Antibody replacements against a glutaredoxin-C6-like protein

The target is Glutaredoxin-C6-like from malvids, possibly a single domain of it: MALSKAKQIVSSAPVVVFSKSYCGFCNRVKQLFTQLGAAYKAIELDEERDGYEIQSALAEWTGRRTVPNVFISSKHIGGSDS

The starting antibody Fv, with each chain numbered sequentially, is: VH: EVQLQESGPSLVKPSQTLSLTCSVTGDSRRRRSLSWIRKFPGNKLEYMGYIDQNEVKYYHPSLKSRISITRDTSKNQHYLQLSSVTTEDTATYYCANGSLKYWGEGTLVTVSA VL: DIVLTQSPATLSVTPGDSVSLSCRASQSIGTMLHWYQQKSHESPRLLIKYASTLQSGIPSRFSGSGSGTDFTLSINSVETEDFGMYFCQQTINYPFTFGGGTKLEIK

Here is the predicted structure of the unmutated complex.
Amino acid sequence: MALSKAKQIVSSAPVVVFSKSYCGFCNRVKQLFTQLGAAYKAIELDEERDGYEIQSALAEWTGRRTVPNVFISSKHIGGSDS
Amino acid sequence: EVQLQESGPSLVKPSQTLSLTCSVTGDSRRRRSLSWIRKFPGNKLEYMGYIDQNEVKYYHPSLKSRISITRDTSKNQHYLQLSSVTTEDTATYYCANGSLKYWGEGTLVTVSA
Amino acid sequence: DIVLTQSPATLSVTPGDSVSLSCRASQSIGTMLHWYQQKSHESPRLLIKYASTLQSGIPSRFSGSGSGTDFTLSINSVETEDFGMYFCQQTINYPFTFGGGTKLEIK
């Protein structure tokens, strides 16, 4: 259920950033895409009702539990350390 | 509607540990991110740190050796502990959600001998 | 640490005036700048996120602009309920920091 939602979100935009609203690294990644003129969709996991379940599903699917967790063209790119 | 309320002692002696509780009501989620912010006399605000729904924590570097932010999800409560306080820790303490949209009422804590 | 400098420290106006409050960052913060209002004996209230995004429930007379280092909060036709403190906050780098505030007071 959460995994299928995560995959649907990832397919919904060319760039998807799973994020948390208080995360400085997430905000730097968002600002980078803005500076490049890239359209991106941010999912604030700390504000989503099922954000805990989505983050857990992303960890199982991709191996990355942390934010930011970035997908480009539905391909997992990683986080700020990738 | 989400409501946040700070509680704890209003007076703490120097060298003691300041302990505050933030109670969250009106939210069915048991795991929620929460931040602590304080306002010093003179209107200076400081972002102290947070704990998120996955137990990831951040502490302000100047507080890192003295601060602990924890949670009890069964009680929907969050806790701030600040050890070895001095008069410089006198402030109004707030809890707020991660995006700083929902704030508690704040509680004034005075550190005095 | 990124320093946010707010000016003026105090702004005295009559209801109905339009005003602008300044926030200047010591280095570029992109658009990761947020505005809060705090009235006497109240908690801070989030007005604007990301320099210009008006939050739900905030009157449309509030607006924000700027990017990089220079930011402005504008209030078109100040109402009596708008008097109080205004703070900016950056969230691009830890530690997150607030400006020193601007007091909006009745003339």
């Amino acid at each position: 259920m959460a995994l299928s939602k995560a995959k649907q979100i990832v397919s919904s935009a060319p760039v998807v950033v799973f994020s948390k609203s208080y995360c400085g690294f997430c905000n730097r990644v968002k600002q980078l895409f803005t500076q490049l003129g890239a359209a991106y969709k941010a999912i604030e996991l700390d504000e989503e009702r099922d954000g805990y379940e989505i983050q857990s599903a992303l960890a199982e699917w991709t191996g990355r539990r942390t934010v930011p967790n970035v997908f480009i063209s539905s391909k997992h790119i990683g986080g700020s350390d990738s | 509607e989400v409501q946040l309320q700070e509680s704890g002692p209003s007076l703490v002696k120097p060298s003691q540990t300041l302990s505050l509780t933030c109670s969250v009501t009106g939210d069915s989620r048991r795991r929620r991110s929460l931040s602590w912010i304080r306002k010093f006399p003179g209107n200076k605000l400081e972002y102290m740190g947070y704990i998120d729904q996955n137990e990831v924590k951040y502490y302000h570097p100047s507080l890192k050796s003295r601060i602990s932010i924890t949670r009890d999800t069964s009680k929907n409560q969050h806790y701030l502990q600040l050890s070895s306080v001095t008069t410089e820790d006198t402030a109004t303490y707030y809890c707020a959600n991660g995006s700083l949209k929902y704030w508690g009422e704040g509680t004034l804590v005075t550190v005095s001998a | 640490d990124i320093v946010l400098t707010q000016s003026p420290a105090t702004l005295s106006v009559t209801p109905g005036d339009s005003v602008s409050l300044s926030c200047r960052a010591s280095q570029s913060i992109g658009t990761m700048l947020h505005w809060y209002q705090q009235k006497s004996h109240e908690s801070p209230r989030l007005l604007i996120k990301y320099a210009s995004t008006l939050q739900s429930g905030i009157p449309s007379r509030f607006s924000g602009s700027g990017s990089g280092t220079d930011f402005t909060l504008s209030i078109n036709s100040v109402e009596t309920e708008d008097f109080g403190m205004y703070f900016c906050q950056q969230t691009i780098n830890y530690p997150f920091t607030f400006g020193g505030g601007t007091k909006l007071e009745i003339k």

All structures and binding outcomes described here are computed predictions, and none has been measured.

1. The first candidate carries heavy-chain Q53L, which exchanges a polar amide in CDR-H2 for a branched hydrocarbon. The baseline is the starting design, which cannot be placed reliably on the target, so Gln53 has no assignable partners. Predicted affinity is about the same, and the replacement is not kept. The leucine variant is equally hard to place, which suggests that this added hydrophobicity is not enough to settle the antibody.

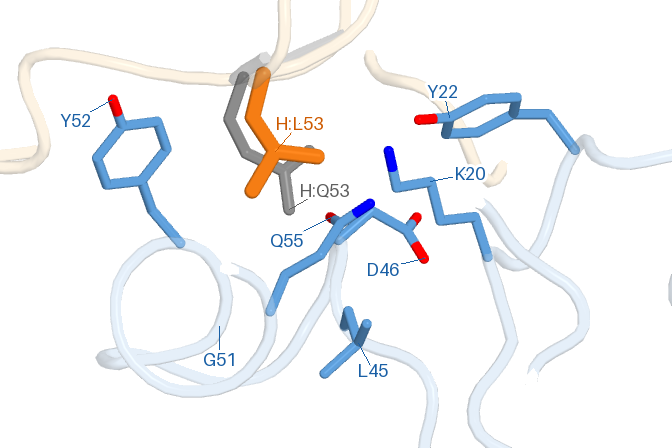
Heavy-chain Q53L is shown with the old side chain in gray, the new one in orange and target residues, including Lys20, Tyr52 and Gln55, in blue. Throughout, dashed lines are the polar contacts of just the one model drawn; the description keeps to bonds found in a majority of the models.

2. Light-chain I92N puts an amide in place of a hydrophobic CDR-L3 side chain whose contacts are unknown. The predicted effect is negative, and Ile92 stays. No dependable binding geometry emerges, so the loss of useful nonpolar surface is only a possible cause.

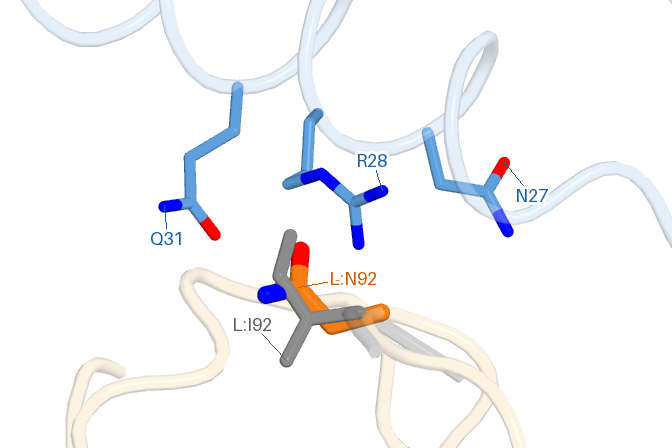
Light-chain I92N is shown with target Asn27, Arg28 and Gln31.

3. In the same loop, light-chain F96W enlarges an aromatic ring that has no established partner. The modelled interaction gets weaker, and the baseline keeps Phe96. The indole may be too bulky for this position, although the complex is too uncertain to reveal a clash.

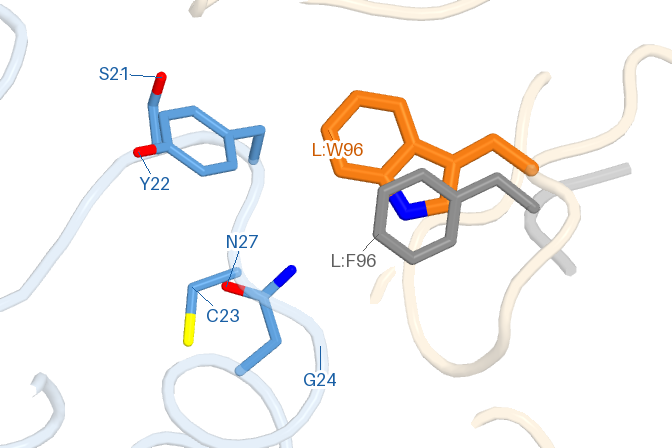
Light-chain F96W appears beside target Tyr22, Cys23 and Gly24.

4. Heavy-chain S33V trades a small hydroxyl-bearing side chain in CDR-H1, its contacts undefined, for a nonpolar branched one. The predicted effect is neutral, and Ser33 remains. With the antibody still lacking a settled orientation, the comparison says little about the value of the hydroxyl.

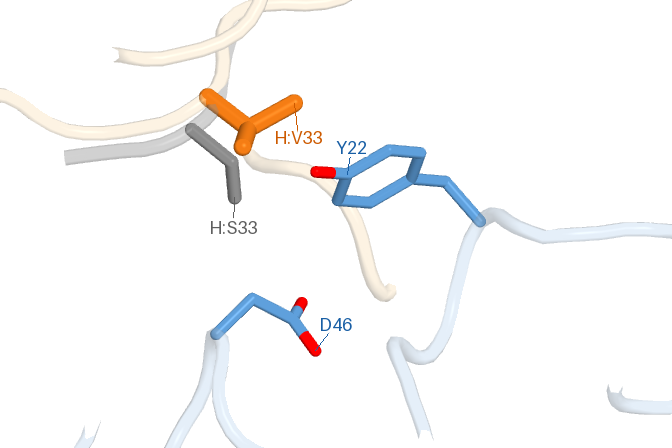
Heavy-chain S33V is drawn with target Tyr22 and Asp46.

5. Heavy-chain G98Q adds a side chain in CDR-H3, where the glycine has no reliable position relative to the target. The replacement is predicted to destabilize the complex and is dropped. No contacts can be assigned to the glutamine. Glycine permits tight spaces and unusual backbone angles, and the loop may depend on either.

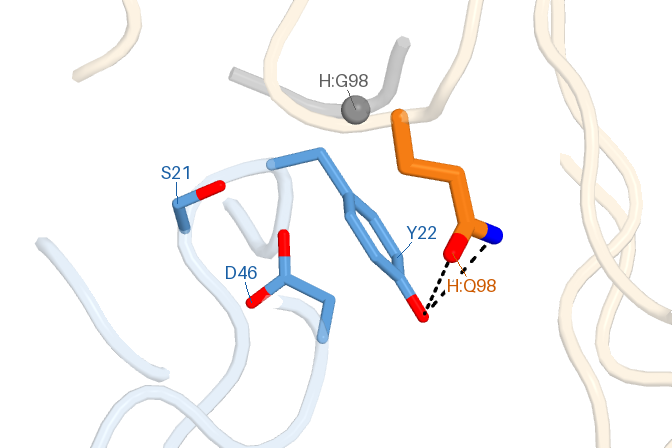
Heavy-chain G98Q is shown with target Ser21, Tyr22 and Asp46.

6. Light-chain T91D brings a negative charge into CDR-L3 in place of a threonine with undetermined partners. Predicted affinity is lower, so Thr91 is retained. The binding mode stays unclear, but a carboxylate is costly to remove from water unless it finds a compensating partner, and that cost could apply here.

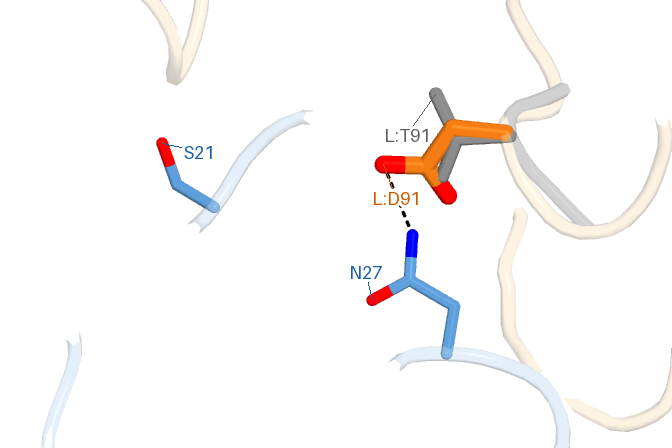
Light-chain T91D appears with target Ser21 and Asn27.

7. Heavy-chain D52E lengthens an acidic CDR-H2 side chain by a methylene group. What the aspartate touches in the baseline is unresolved. The modelled interaction gets weaker, and Asp52 stays. The glutamate's contacts are also unresolved, but because the charge is conserved, reach or flexibility is the likelier cause.

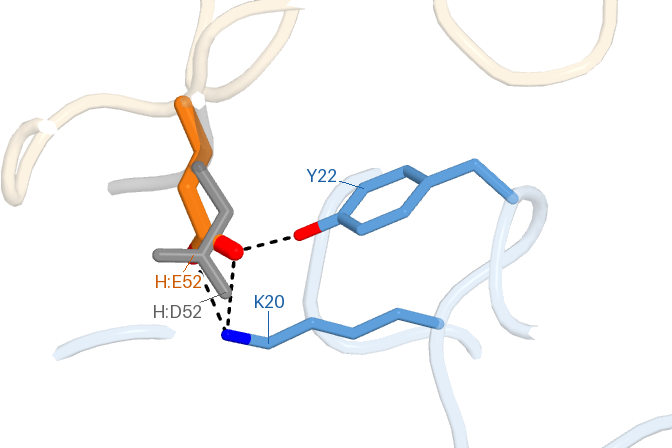
Heavy-chain D52E is drawn beside target Lys20 and Tyr22.

8. Heavy-chain S33E returns to the CDR-H1 serine, still without defined contacts, and substitutes a longer, charged residue. Predicted affinity is essentially unchanged, and the baseline stands. Like valine, glutamate leaves the antibody without a trustworthy placement.

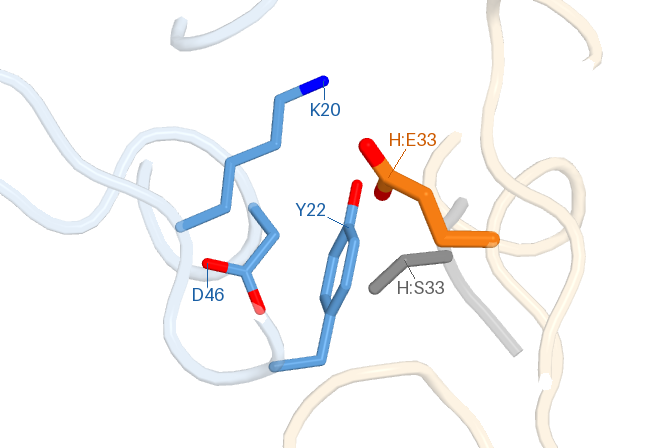
Heavy-chain S33E is shown with target Lys20, Tyr22 and Asp46.

9. Heavy-chain S99L places a larger, hydrophobic side chain in CDR-H3, at a serine whose partners are uncertain. The modelled interaction is about as strong as before, and the serine is kept. Nothing indicates that the leucine finds a surface to rest against.

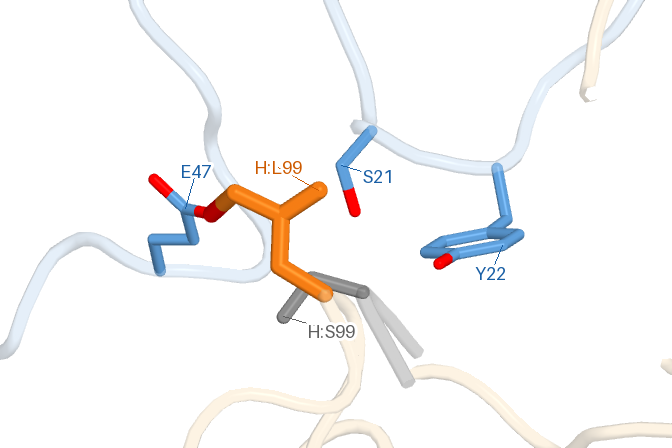
Heavy-chain S99L appears with target Ser21, Tyr22 and Glu47.

10. Light-chain G30F installs an aromatic ring at a CDR-L1 glycine with no assignable contacts. The predicted effect is negative, and Gly30 remains. The ring might crowd its neighbours or alter the loop's shape, but the geometry is too doubtful to tell.

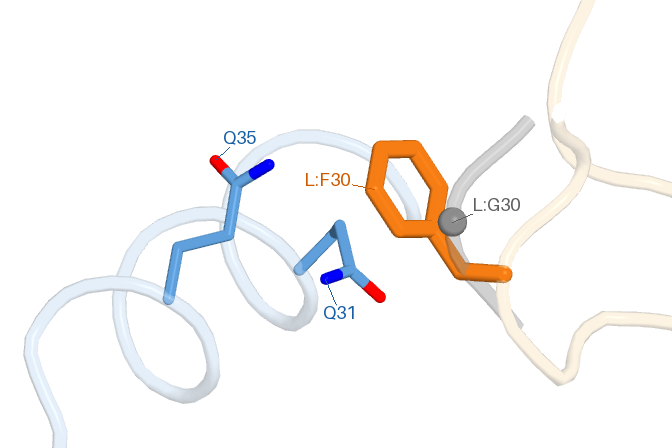
Light-chain G30F is drawn with target Gln31 and Gln35.

11. Light-chain M32T exchanges a long, flexible CDR-L1 side chain, whose partners are not established, for a short polar one. The replacement is predicted to leave the stability of the complex much as it is, and it is not adopted. The antibody's orientation remains unsettled.

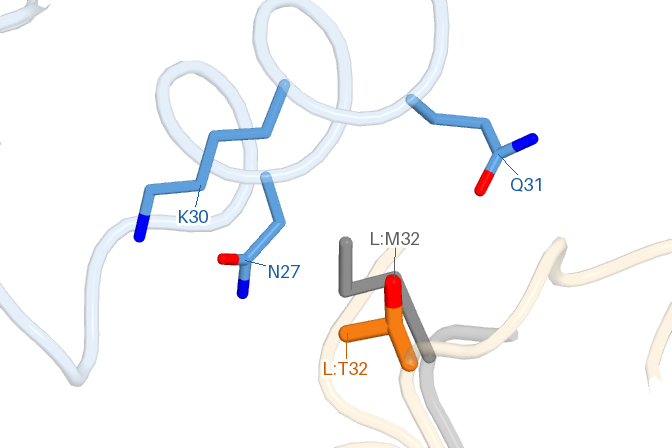
Light-chain M32T is shown with target Asn27, Lys30 and Gln31.

12. Light-chain M32R puts a long, positively charged residue in place of the same unplaced methionine. Predicted affinity is lower, and Met32 stays. Since threonine is tolerated, the charge or bulk of arginine may be responsible, though there are no reliable contacts to confirm this.

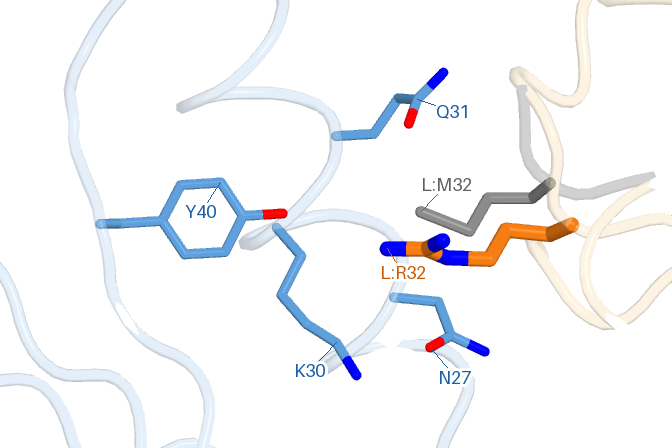
Light-chain M32R appears with target Asn27, Lys30, Gln31 and Tyr40.

13. Heavy-chain Q53W introduces a large aromatic side chain at the CDR-H2 glutamine, which has no defined partners. The modelled interaction gets much stronger, and this candidate becomes the baseline. The antibody now takes up a well-defined position, with its Trp53 lying against target Lys20, Leu45, Asp46, Gly51 and Tyr52 and forming a hydrogen bond to target Gln55. The broad, rigid indole probably anchors the complex by covering this patch while also offering a polar NH group. Leucine, which makes no difference at this position, has neither the breadth nor the donor.

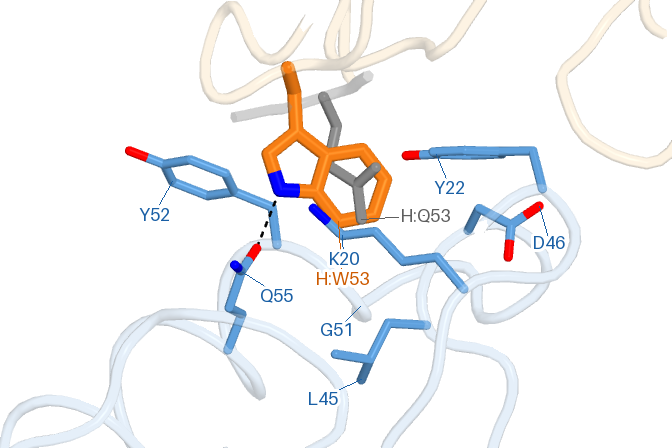
Heavy-chain Q53W is drawn with target Lys20, Leu45, Asp46, Gly51, Tyr52 and Gln55.

14. Light-chain M32F is made on the baseline containing heavy-chain Trp53, where the methionine rests against Asn27, Lys30 and Gln31 of a target helix. The replacement is predicted to stabilize the complex and is carried forward. The phenylalanine contacts target Asn27 and Lys30. Nearby, light-chain Thr31 loses its backbone and side-chain hydrogen bonds to target Gln31, and light-chain Thr91 loses a hydrogen bond to target Asn27. The contacts alone therefore do not explain the gain. One possibility is that a rigid ring gives up less freedom than methionine when it settles on the helix.

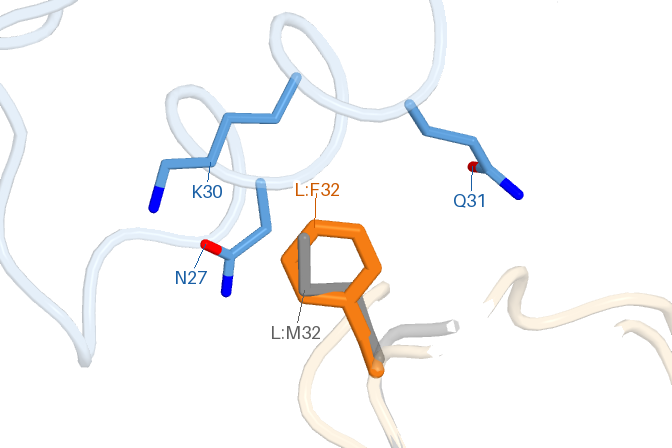
Light-chain M32F is shown beside target Asn27, Lys30 and Gln31.

15. Heavy-chain N54D converts the amide next to the CDR-H2 tryptophan into a carboxylate of similar size. In the baseline, the asparagine forms hydrogen bonds with target Lys20 and Gln55. Predicted affinity is higher, and the replacement joins heavy-chain Q53W and light-chain M32F in the baseline. The aspartate gives up the bond to Lys20, keeps the one to Gln55, and meets target Arg65 in close contact and a salt bridge. This charge pairing probably outweighs the lost hydrogen bond while demanding little change in shape.

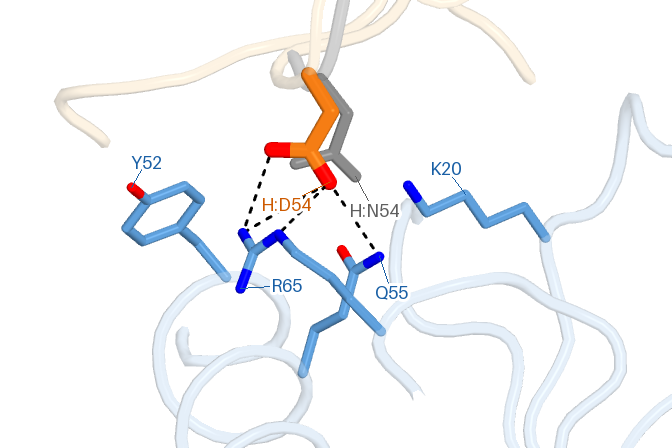
Heavy-chain N54D appears with target Lys20, Tyr52, Gln55 and Arg65.

16. Light-chain I29A shortens a CDR-L1 side chain that only grazes target Gln31. The predicted effect is neutral, and the baseline keeps Ile29. The alanine makes no persistent contact with the target, which suggests that the isoleucine's glancing contact contributes little.

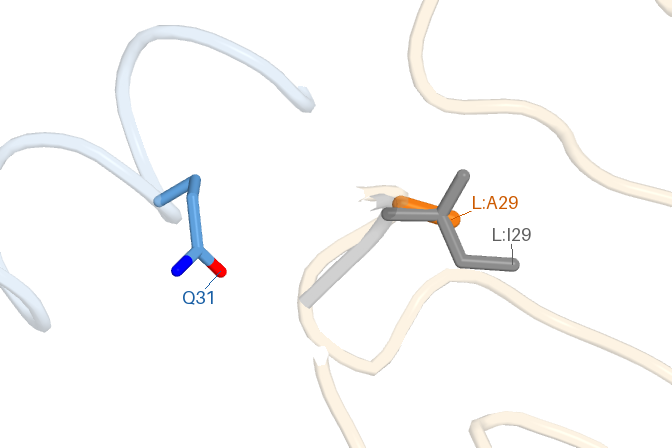
Light-chain I29A is drawn with target Gln31.

17. Heavy-chain W53L substitutes a smaller aliphatic group for the indole that covers target Lys20, Leu45, Asp46, Gly51 and Tyr52 and bonds to Gln55. Predicted affinity is far lower, and Trp53 is retained. The leucine reaches only target Tyr52, and heavy-chain Arg29 also loses its hydrogen bond to the backbone of target Asp46. Hydrophobicity alone again appears insufficient here, and the tryptophan may also help hold neighbouring contacts in place.

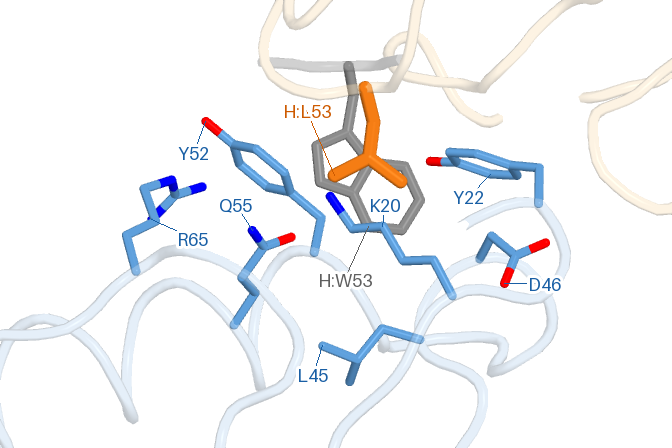
Heavy-chain W53L is shown with target Lys20, Leu45, Asp46, Tyr52 and Gln55.

18. Light-chain F32N puts a small amide in place of the ring, which in the current baseline lies against target Asn27, Lys30 and Gln31. The replacement is predicted to destabilize the complex greatly, and Phe32 stays. The asparagine merely brushes target Asn27 and Gln31, and the hydrogen bond from heavy-chain Arg29 to the backbone of target Asp46 disappears. Losing contact with the helix may thus loosen the seating of the whole Fv. Threonine, also small and polar, is neutral in candidate 11, but that comparison is with methionine in an antibody that has no settled interface to lose.

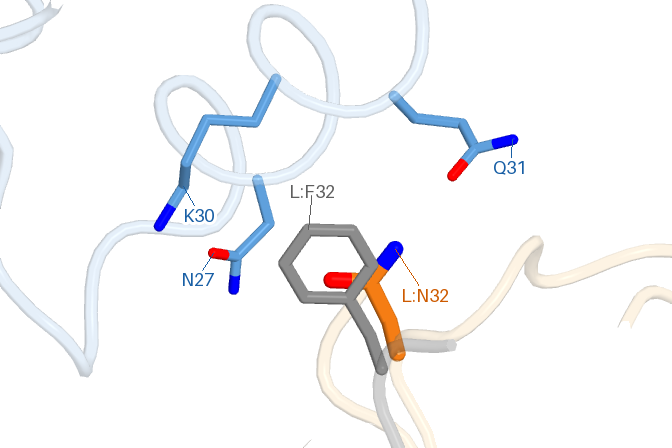
Light-chain F32N appears beside target Asn27, Lys30 and Gln31.

The best design overall is candidate 15, which combines heavy-chain Q53W and N54D with light-chain M32F. Its predicted affinity is far higher than that of the starting design, and its interface is modelled with confidence.

Its sequence is: VH: EVQLQESGPSLVKPSQTLSLTCSVTGDSRRRRSLSWIRKFPGNKLEYMGYIDWDEVKYYHPSLKSRISITRDTSKNQHYLQLSSVTTEDTATYYCANGSLKYWGEGTLVTVSA VL: DIVLTQSPATLSVTPGDSVSLSCRASQSIGTFLHWYQQKSHESPRLLIKYASTLQSGIPSRFSGSGSGTDFTLSINSVETEDFGMYFCQQTINYPFTFGGGTKLEIK

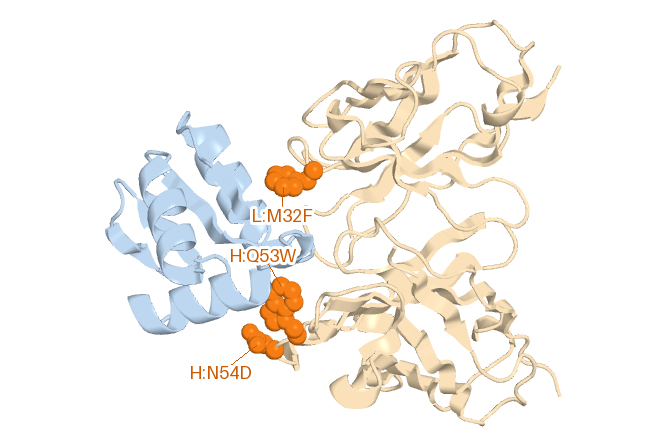
The whole final complex is shown with the target in pale blue, the antibody in pale orange and the side chains that differ from the start as orange spheres.

Against this target, the predictions favor above all a tryptophan at heavy-chain position 53, spread over the patch around target Leu45, Gly51 and Tyr52 and bonded to Gln55. Short acidic side chains suit the positions on either side, where heavy-chain Asp52 pairs with target Lys20 and heavy-chain Asp54 with target Arg65. At light-chain position 32, phenylalanine is the favored residue among those tried, presenting a flat nonpolar face to target Asn27, Lys30 and Gln31.

Unchanged residues complete the modelled interface, although their individual contributions are less certain. Target Tyr22 is surrounded by heavy-chain Ser33, Tyr50 and Asp52 and light-chain Phe96, while light-chain Tyr94 bonds to the backbone of target Tyr22 and Gly24. Light-chain Thr91, Ile92 and Asn93 engage the target helix around Asn27 and Arg28. Heavy-chain Ser28 and Arg29 meet the target stretch from Asp46 to Arg49, heavy-chain Arg31 rests on target Tyr52, and the backbone of heavy-chain Ser99 bonds to target Ser21.

The predictions argue most strongly against giving up the aromatic rings at heavy-chain position 53 and light-chain position 32 for smaller side chains. With less structural support, they also disfavor bulk at heavy-chain Gly98 or light-chain Gly30, a longer acid at heavy-chain position 52, and, in the light chain, arginine at 32, aspartate at 91, asparagine at 92 and tryptophan at 96. The favored pattern is an aromatic anchor on each chain, supported by short acidic side chains that reach the target's basic residues.